# Fitting a minibinder to dethiobiotin synthase

The surface this binder covers consists of a helix, an exposed β-strand and their neighboring loops, with a patch around a tryptophan to one side. It belongs to dethiobiotin synthase, an enzyme of biotin synthesis, here from an unclassified Verrucomicrobiota bacterium. All structures and effects on binding are computed, not measured.

Target sequence: MSLFITGTDTGVGKTHTAIQLLRLLRASGTSCAGMKPICCGDRQDAELLLAAGSDGLTIDDVNPLWLKTPAAPIVGSLIERVNIDIEHILAAFHALQNRVKHVIVEGVGGWLVPIRSGYFVSDLGAAMKLSVLVVSIDSRSAHERHSGGDE

Starting binder, 71 residues: MTKEEIEKLIKEGAKKPYIDPDGTQLYFIQRSPDTVLLVLVENDEYKAFEFKTNGIRIVGVFESPEEFNKQ

This is the structural model for those sequences.
């Protein structure tokens, strides 16, 4: 089973959900990996996914593209002069599928976030041919979860 | 929790999210305002784990991006 996690809103709900799925899969005695195809800004989501998955993977295995600019991928790629290579991302995904039974992919931002001109997060999900888990959080719950500083 | 108890919960309360890639199934069953039961079904074995939601809602699981795009 491999699954693409997206949100109706931006936020940390995708990462938390992915971690809980990875914990279930590991507790069931099966191999799994989290994947964050594109990080924009910090790489913390990818580090959390790496830690929750099976041993023996590296941060580069689970996060093939790291844009340092905290903006949408299309904007960050222009600022950093980095081409967003979809084939490289897909190769990283398939490499994970060859190493573990279950890959949980966390999308960047929301479903309709542009990755590059004419190519959205939804197109990446379609290219991976994955079922889509959709999560959301209300604004009050999101604020309470972040404001505690204990995430 | 027994297999029979899990199956009853799926029939009564799992509306949703469901995936069927290679025969593996994943169910999300609301147990309380802040707890969801995750059920993995693999090779006719049921494994369940309580998921603290922290305000996260499971909107749904769609078989494909095309199916979700219809929403």
């Amino acid at each position: 089973m491999s699954l693409f996690i997206t949100g109706t809103d931006t936020g940390v709900g995708k990462t938390h959900t992915a971690i809980q799925l990875l914990r279930l899969l590991r507790a069931s005695g099966t191999s799994c990996a989290g994947m964050k195809p594109i990080c924009c800004g910090d790489r913390q989501d990818a580090e959390l996914l790496l830690a929750a998955g099976s041993d023996g993977l590296t941060i580069d295995d689970v996060n093939p593209l790291w844009l340092k600019t905290p903006a949408a991928p299309i904007v960050g790629s222009l600022i950093e002069r980095v081409n967003i290579d979809i084939e490289h991302i897909l190769a990283a995904f398939h490499a994970l599928q060859n190493r573990v039974k279950h890959v949980i992919v966390e999308g960047v931002g929301g479903w309709l976030v542009p990755i590059r001109s004419g190519y959205f997060v939804s197109d990446l999900g379609a290219a991976m041919k994955l079922s889509v888990l959709v999560v959301s959080i209300d604004s009050r719950s999101a604020h309470e979860r972040h404001s505690g500083g204990d995430e | 929790m027994t297999k029979e108890e899990i199956e009853k919960l799926i029939k009564e309360g799992a509306k949703k999210p469901y995936i069927d890639p290679d025969g593996t199934q994943l169910y999300f069953i609301q147990r309380s305002p802040d707890t969801v039961l995750l059920v993995l079904v693999e090779n006719d074995e049921y494994k369940a784990f309580e998921f603290k939601t922290n305000g996260i809602r499971i909107v749904g699981v769609f078989e494909s991006p095309e199916e979700f795009n219809k929403q």

The binder's fifth strand pairs with the target's V132–S136 strand, its second to fourth strands cover the target's H16–S28 helix, and its second helix meets the target's W111. Each mutant changes the binder and is compared with the running best, initially the starting design.

## 1. What does T24M/V61Q do?

The model rates this mutant less likely to bind. On the second strand, methionine packs against the target's H102, which threonine only grazes. On the fifth, glutamine keeps valine's contact with the target's L133, but a polar amide may be a poor partner for that leucine. Neither change is kept.

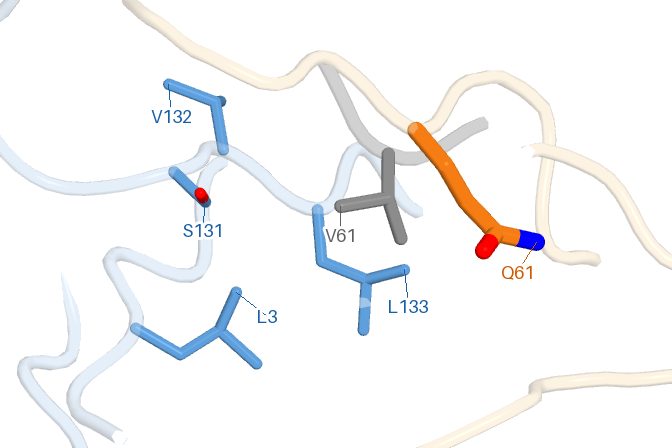
V61Q beside the target's L3, S131, V132 and L133, with the old side chain gray, the new one orange and target residues blue. Here and below, any dashes link polar atoms that lie close in one sampled model; some don't hold up in repeat predictions, and the text doesn't count them.

## 2. How does K47Q/F51V/N69V fare?

Binding becomes far less likely by the model, which cannot place the mutant with confidence. In the running best, K47 hydrogen-bonds to the backbone of the target's S28, F51 lies on its H16 and Q20, and N69 hydrogen-bonds to its W111. Valine offers neither phenylalanine's broad face nor asparagine's polar group, though any of the changes could be responsible.

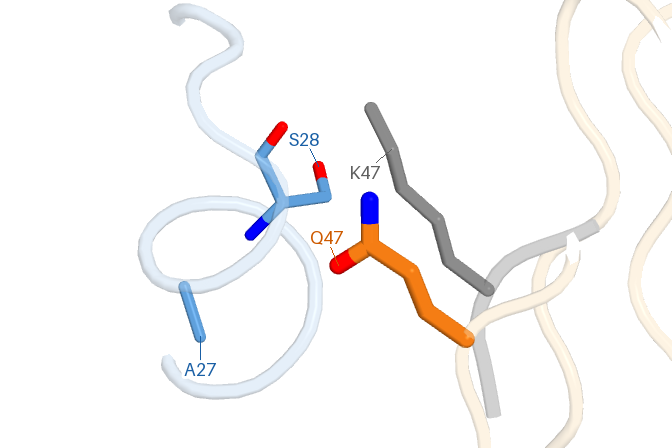
K47Q near the target's A27 and S28.

## 3. What comes of I19M/E42V/F49N?

The mutant is about as likely to bind, by the model, and the running best stands. Position 19 has no steady target contact either way. Valine gives up E42's salt bridge to the target's K101 and hydrogen bond to its H102. On the fourth strand, N49 trades packing on the target's L24 for a hydrogen bond to its Q20. Either the salt bridge matters little or the new bond compensates.

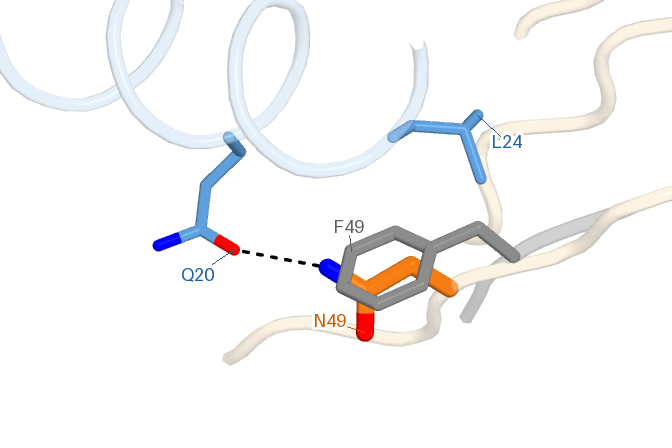
F49N with the target's Q20 and L24.

## 4. What happens with L40W/E42I/F49E?

By the model, this one is less likely to bind and is dropped. On the third strand, tryptophan retains leucine's contacts with the target's L24 and L25 and reaches its S28, while I42 loses the salt bridge. E49 only brushes the target's R23 and L24. Replacing a ring with a charge beside that leucine plausibly costs hydrophobic packing.

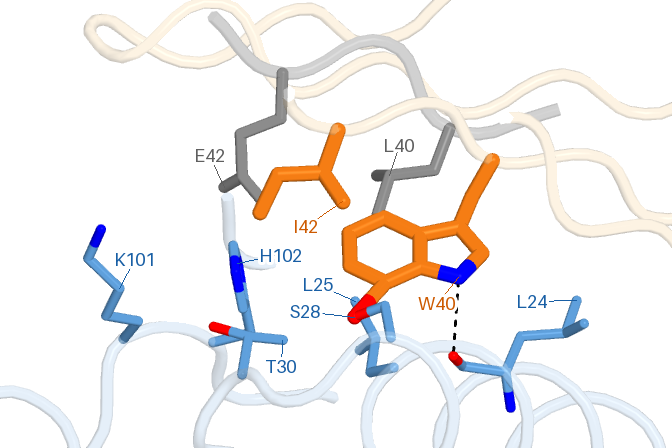
L40W and E42I among the target's L24, L25, S28, T30, K101 and H102.

## 5. Where does L40Y/V61L/P65F lead?

It leads to a design the model finds less likely to bind, so nothing carries forward. Y40 reaches the target's S28, as tryptophan does, and L61 stays on its L133. In the second helix, F65 gains the target's F4, T6 and S122 but leaves its W111 and A126, and the binder's N69 loses its hydrogen bond to W111. The ring may be too bulky to let this helix settle.

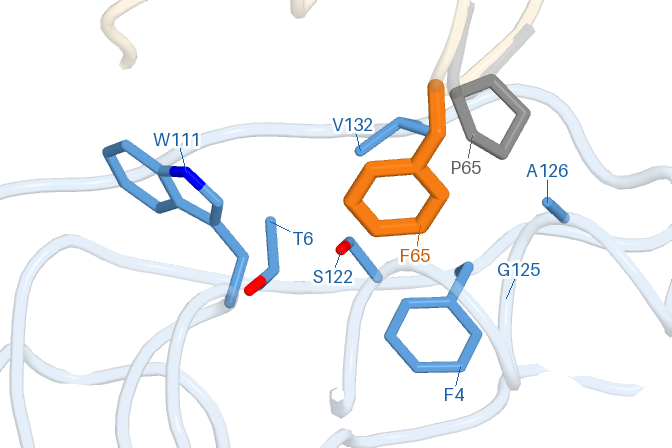
P65F with the target's F4, T6, W111, S122, G125, A126 and V132.

## 6. What is the effect of V61Y/F62L/S64F?

This mutant is much less likely to bind, by the model, and has no reliable position on the target. Beforehand, V61 touches the target's L133, F62 pairs with its V132 backbone and covers its V134, and S64, in a loop, skims its L130–V132. Adding rings at 61 and 64 while removing one at 62 may disturb this end of the strand pairing.

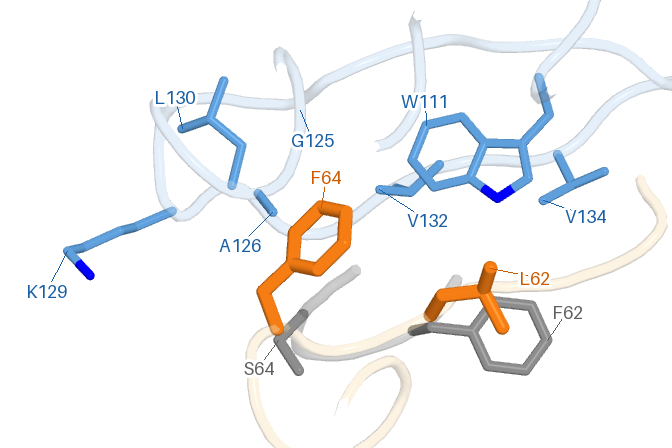
S64F and F62L near the target's W111, G125, A126, K129, L130, V132 and V134.

## 7. What does P65A/N69S bring?

The modelled likelihood of binding is essentially unchanged, and the starting design remains the running best. Alanine keeps proline's contacts with the target's W111 and A126 but loses its G125 and V132. Serine preserves the hydrogen bond to W111. Small side chains appear sufficient at these helix positions.

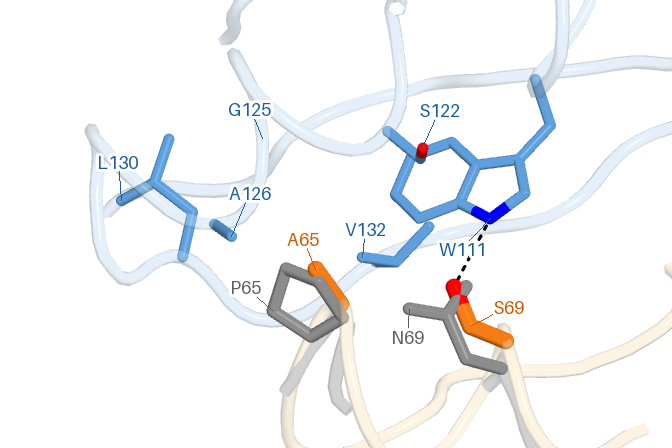
P65A and N69S by the target's W111, S122, G125, A126, L130 and V132.

## 8. How does G60Y/F62V turn out?

The model judges it far less likely to bind and finds no dependable arrangement for the complex. In the running best, G60 and F62 make backbone hydrogen bonds with the target's V134 and V132, respectively. Tyrosine may crowd a spot that glycine leaves open, and valine may cover V134 less well than phenylalanine does.

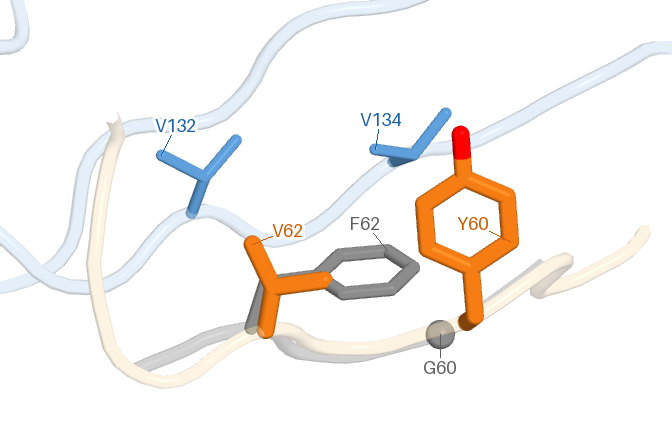
F62V and G60Y opposite the target's V132 and V134.

## 9. What follows from I56T/R57K/P65A?

The mutant is more likely to bind, by the model, and becomes the running best. On the fifth strand, T56 gives up isoleucine's packing on the target's G13 and H16, keeps its V135, and hydrogen-bonds to its V12 backbone. Threonine may suit this spot because it offers both a methyl group and a hydroxyl. K57 maintains backbone pairing with the target's S136, and A65 rests on its W111 and A126. The individual contributions are not separated.

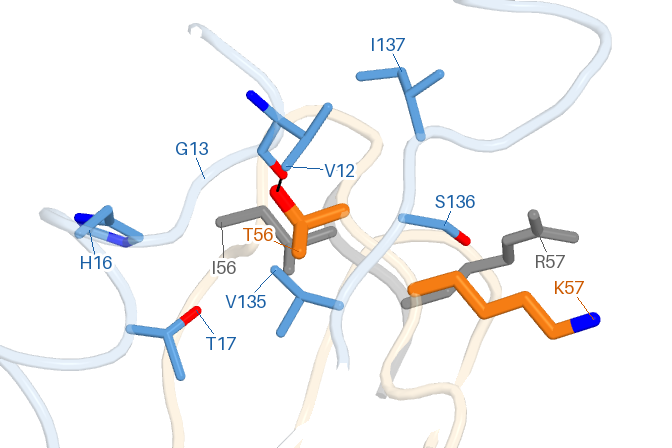
I56T and R57K with the target's V12, G13, H16, T17, V135, S136 and I137.

## 10. How does D20N/E42T/G60A compare?

It is far less likely to bind, according to the model, and is set aside. On the first strand, N20 loses aspartate's hydrogen bond to the target's M1 backbone, and T42 loses the salt bridge to its K101. A60 still pairs with the target's V134, yet the binder's L26 and L38 both slip off the target's L21. Even a methyl group at 60 may shift the sheet, though the other changes could contribute.

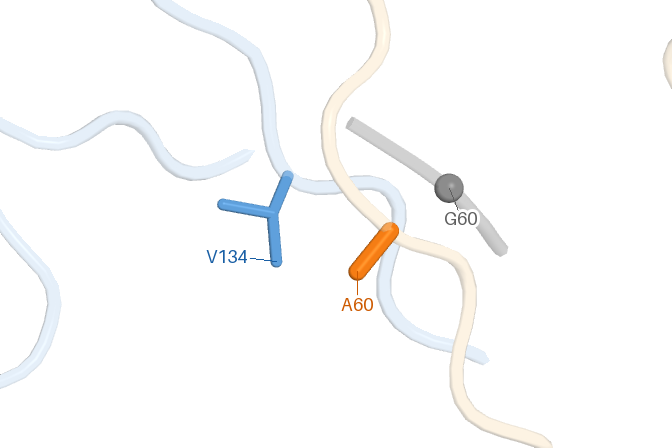
G60A next to the target's V134.

## 11. What does F49Y/T56I/K57R yield?

Binding is less likely, by the model, so the running best holds. Y49 adds a hydrogen bond to the target's Q20 and packing on its R23. R57 keeps the backbone pairing, while I56 returns to the target's G13 and H16 and forfeits the hydrogen bond to its V12. This supports a role for threonine at 56, without isolating it.

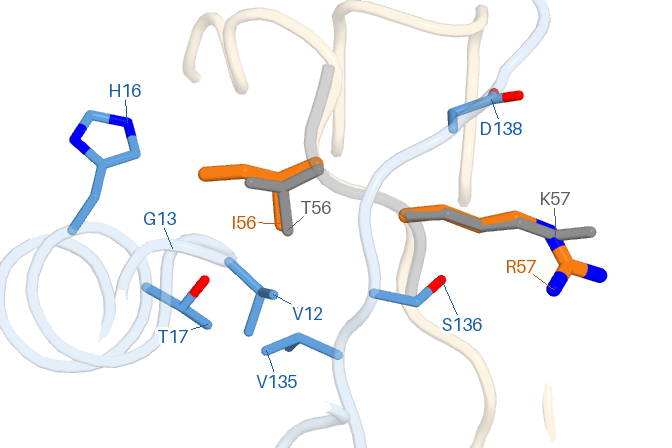
T56I and K57R with the target's V12, G13, H16, T17, V135, S136 and D138.

## 12. What becomes of F51N/K57R/N69F?

The model makes it far less likely to bind, and it is discarded. N51 touches the target's Q20 but no longer its H16, and R57 pairs with its S136 as before. F69 replaces the hydrogen bond to the target's W111 with packing on its W111, L112 and S122. As in mutant 2, the ring at 51 and the polar group at 69 vanish together, so either loss could matter.

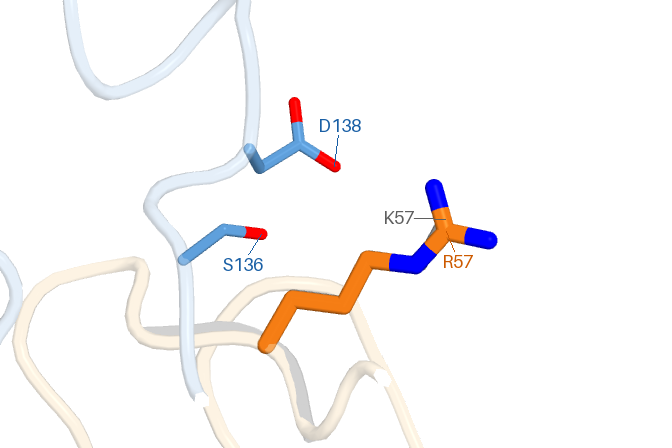
K57R beside the target's S136 and D138.

## 13. What results from T24I/F49I/F68Y?

The result is more likely to bind, by the model, and takes over as the running best. I24 just reaches the target's H102, and I49 keeps its L24 while leaving its Q20. In the second helix, Y68 covers the target's W111 and V134 as phenylalanine does. The contacts do not explain the gain, although isoleucine's preference for strands might steady the binder's sheet.

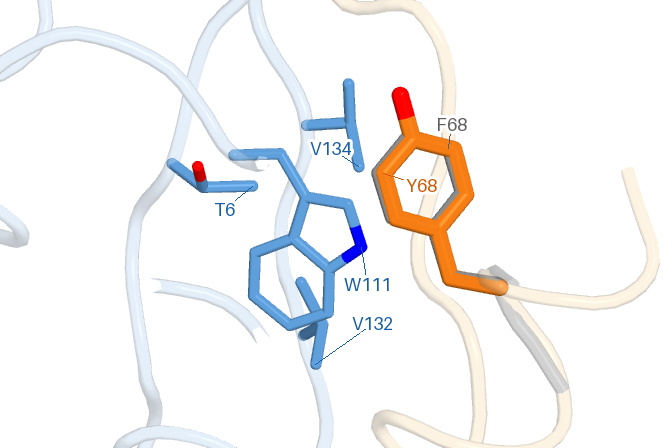
F68Y with the target's T6, W111, V132 and V134.

## 14. How does P33K/K52P perform?

This pair leaves the binder less likely to bind in the model and is not retained. K33, in a loop, loses proline's faint contact with the target's D138, while P52 keeps the backbone hydrogen bond to its H16. The contacts offer little explanation. Proline may strain the fourth strand, or the loop may loosen without it.

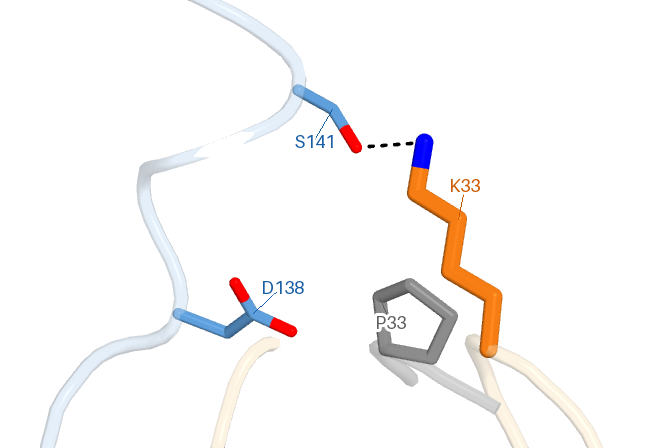
P33K near the target's D138 and S141.

## 15. What is the outcome of P17H/I19D/F62Y?

By the model, the mutant is neither more nor less likely to bind, so the running best stays. H17 gains packing on the target's M1 and L3, but the binder's neighboring Y18 loses the target's M1 and S131. D19 makes no steady contact. Y62 preserves both the pairing with the target's V132 and the packing on its V134, suggesting that either ring serves.

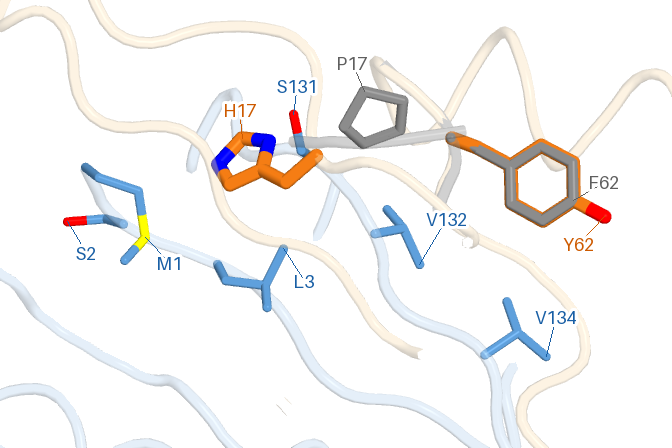
F62Y and P17H with the target's M1, S2, L3, S131, V132 and V134.

## 16. What does L38I/V59Q do?

The model finds this mutant more likely to bind, and both changes are kept. On the third strand, I38 holds the target's L21 and L24 and adds its Q20. Q59 retains backbone pairing and packing with the target's V134, and exchanges contact with its V135 for packing and a hydrogen bond at its S136. A longer polar side chain plausibly suits that serine, though either change may supply the gain.

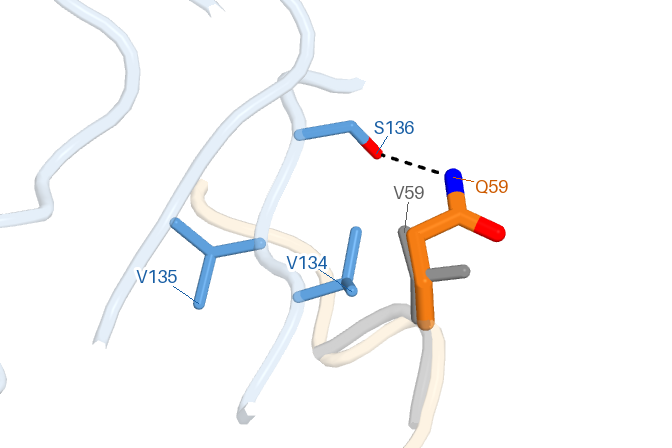
V59Q along the target's V134, V135 and S136.

## What does this target want from a binder?

The best design overall carries T24I/L38I/F49I/I56T/R57K/V59Q/P65A/F68Y. It has a confidently predicted interface and is far more likely to bind than the start, by the model.

Final binder: MTKEEIEKLIKEGAKKPYIDPDGIQLYFIQRSPDTVLIVLVENDEYKAIEFKTNGTKIQGVFESAEEYNKQ

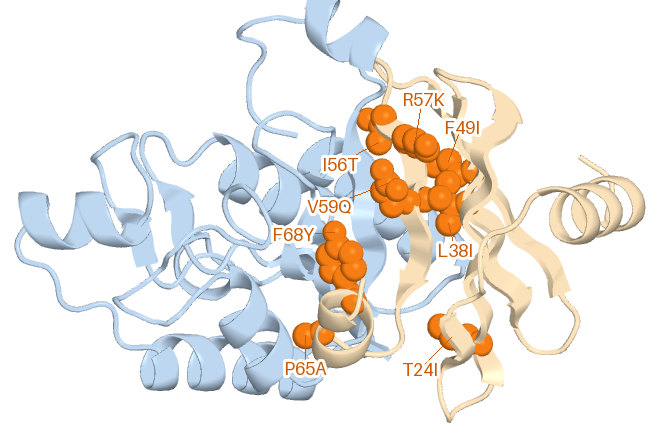
The whole final complex, with the target pale blue, the binder pale orange and side chains that differ from the start as orange spheres.

The predictions favor a binder strand whose positions 57, 59, 60 and 62 pair with the target's V132–S136 backbone. They favor glycine at 60, an aromatic ring at 62, and polar groups at 56 and 59 that reach the target's V12 backbone and S136. Over the target's helix, they favor medium-sized hydrophobic side chains at binder positions 26, 38, 40 and 49, with phenylalanine at 51. Around the target's W111, they favor a small residue at 65, a ring at 68 and a small hydrogen-bonding side chain at 69.

Since changes always come in groups, the cautions are inferences too. The predictions argue against large rings at 40 and 65, any side chain at 60, proline at 52, losing the ring at 51 or 62, and nonpolar residues at 69.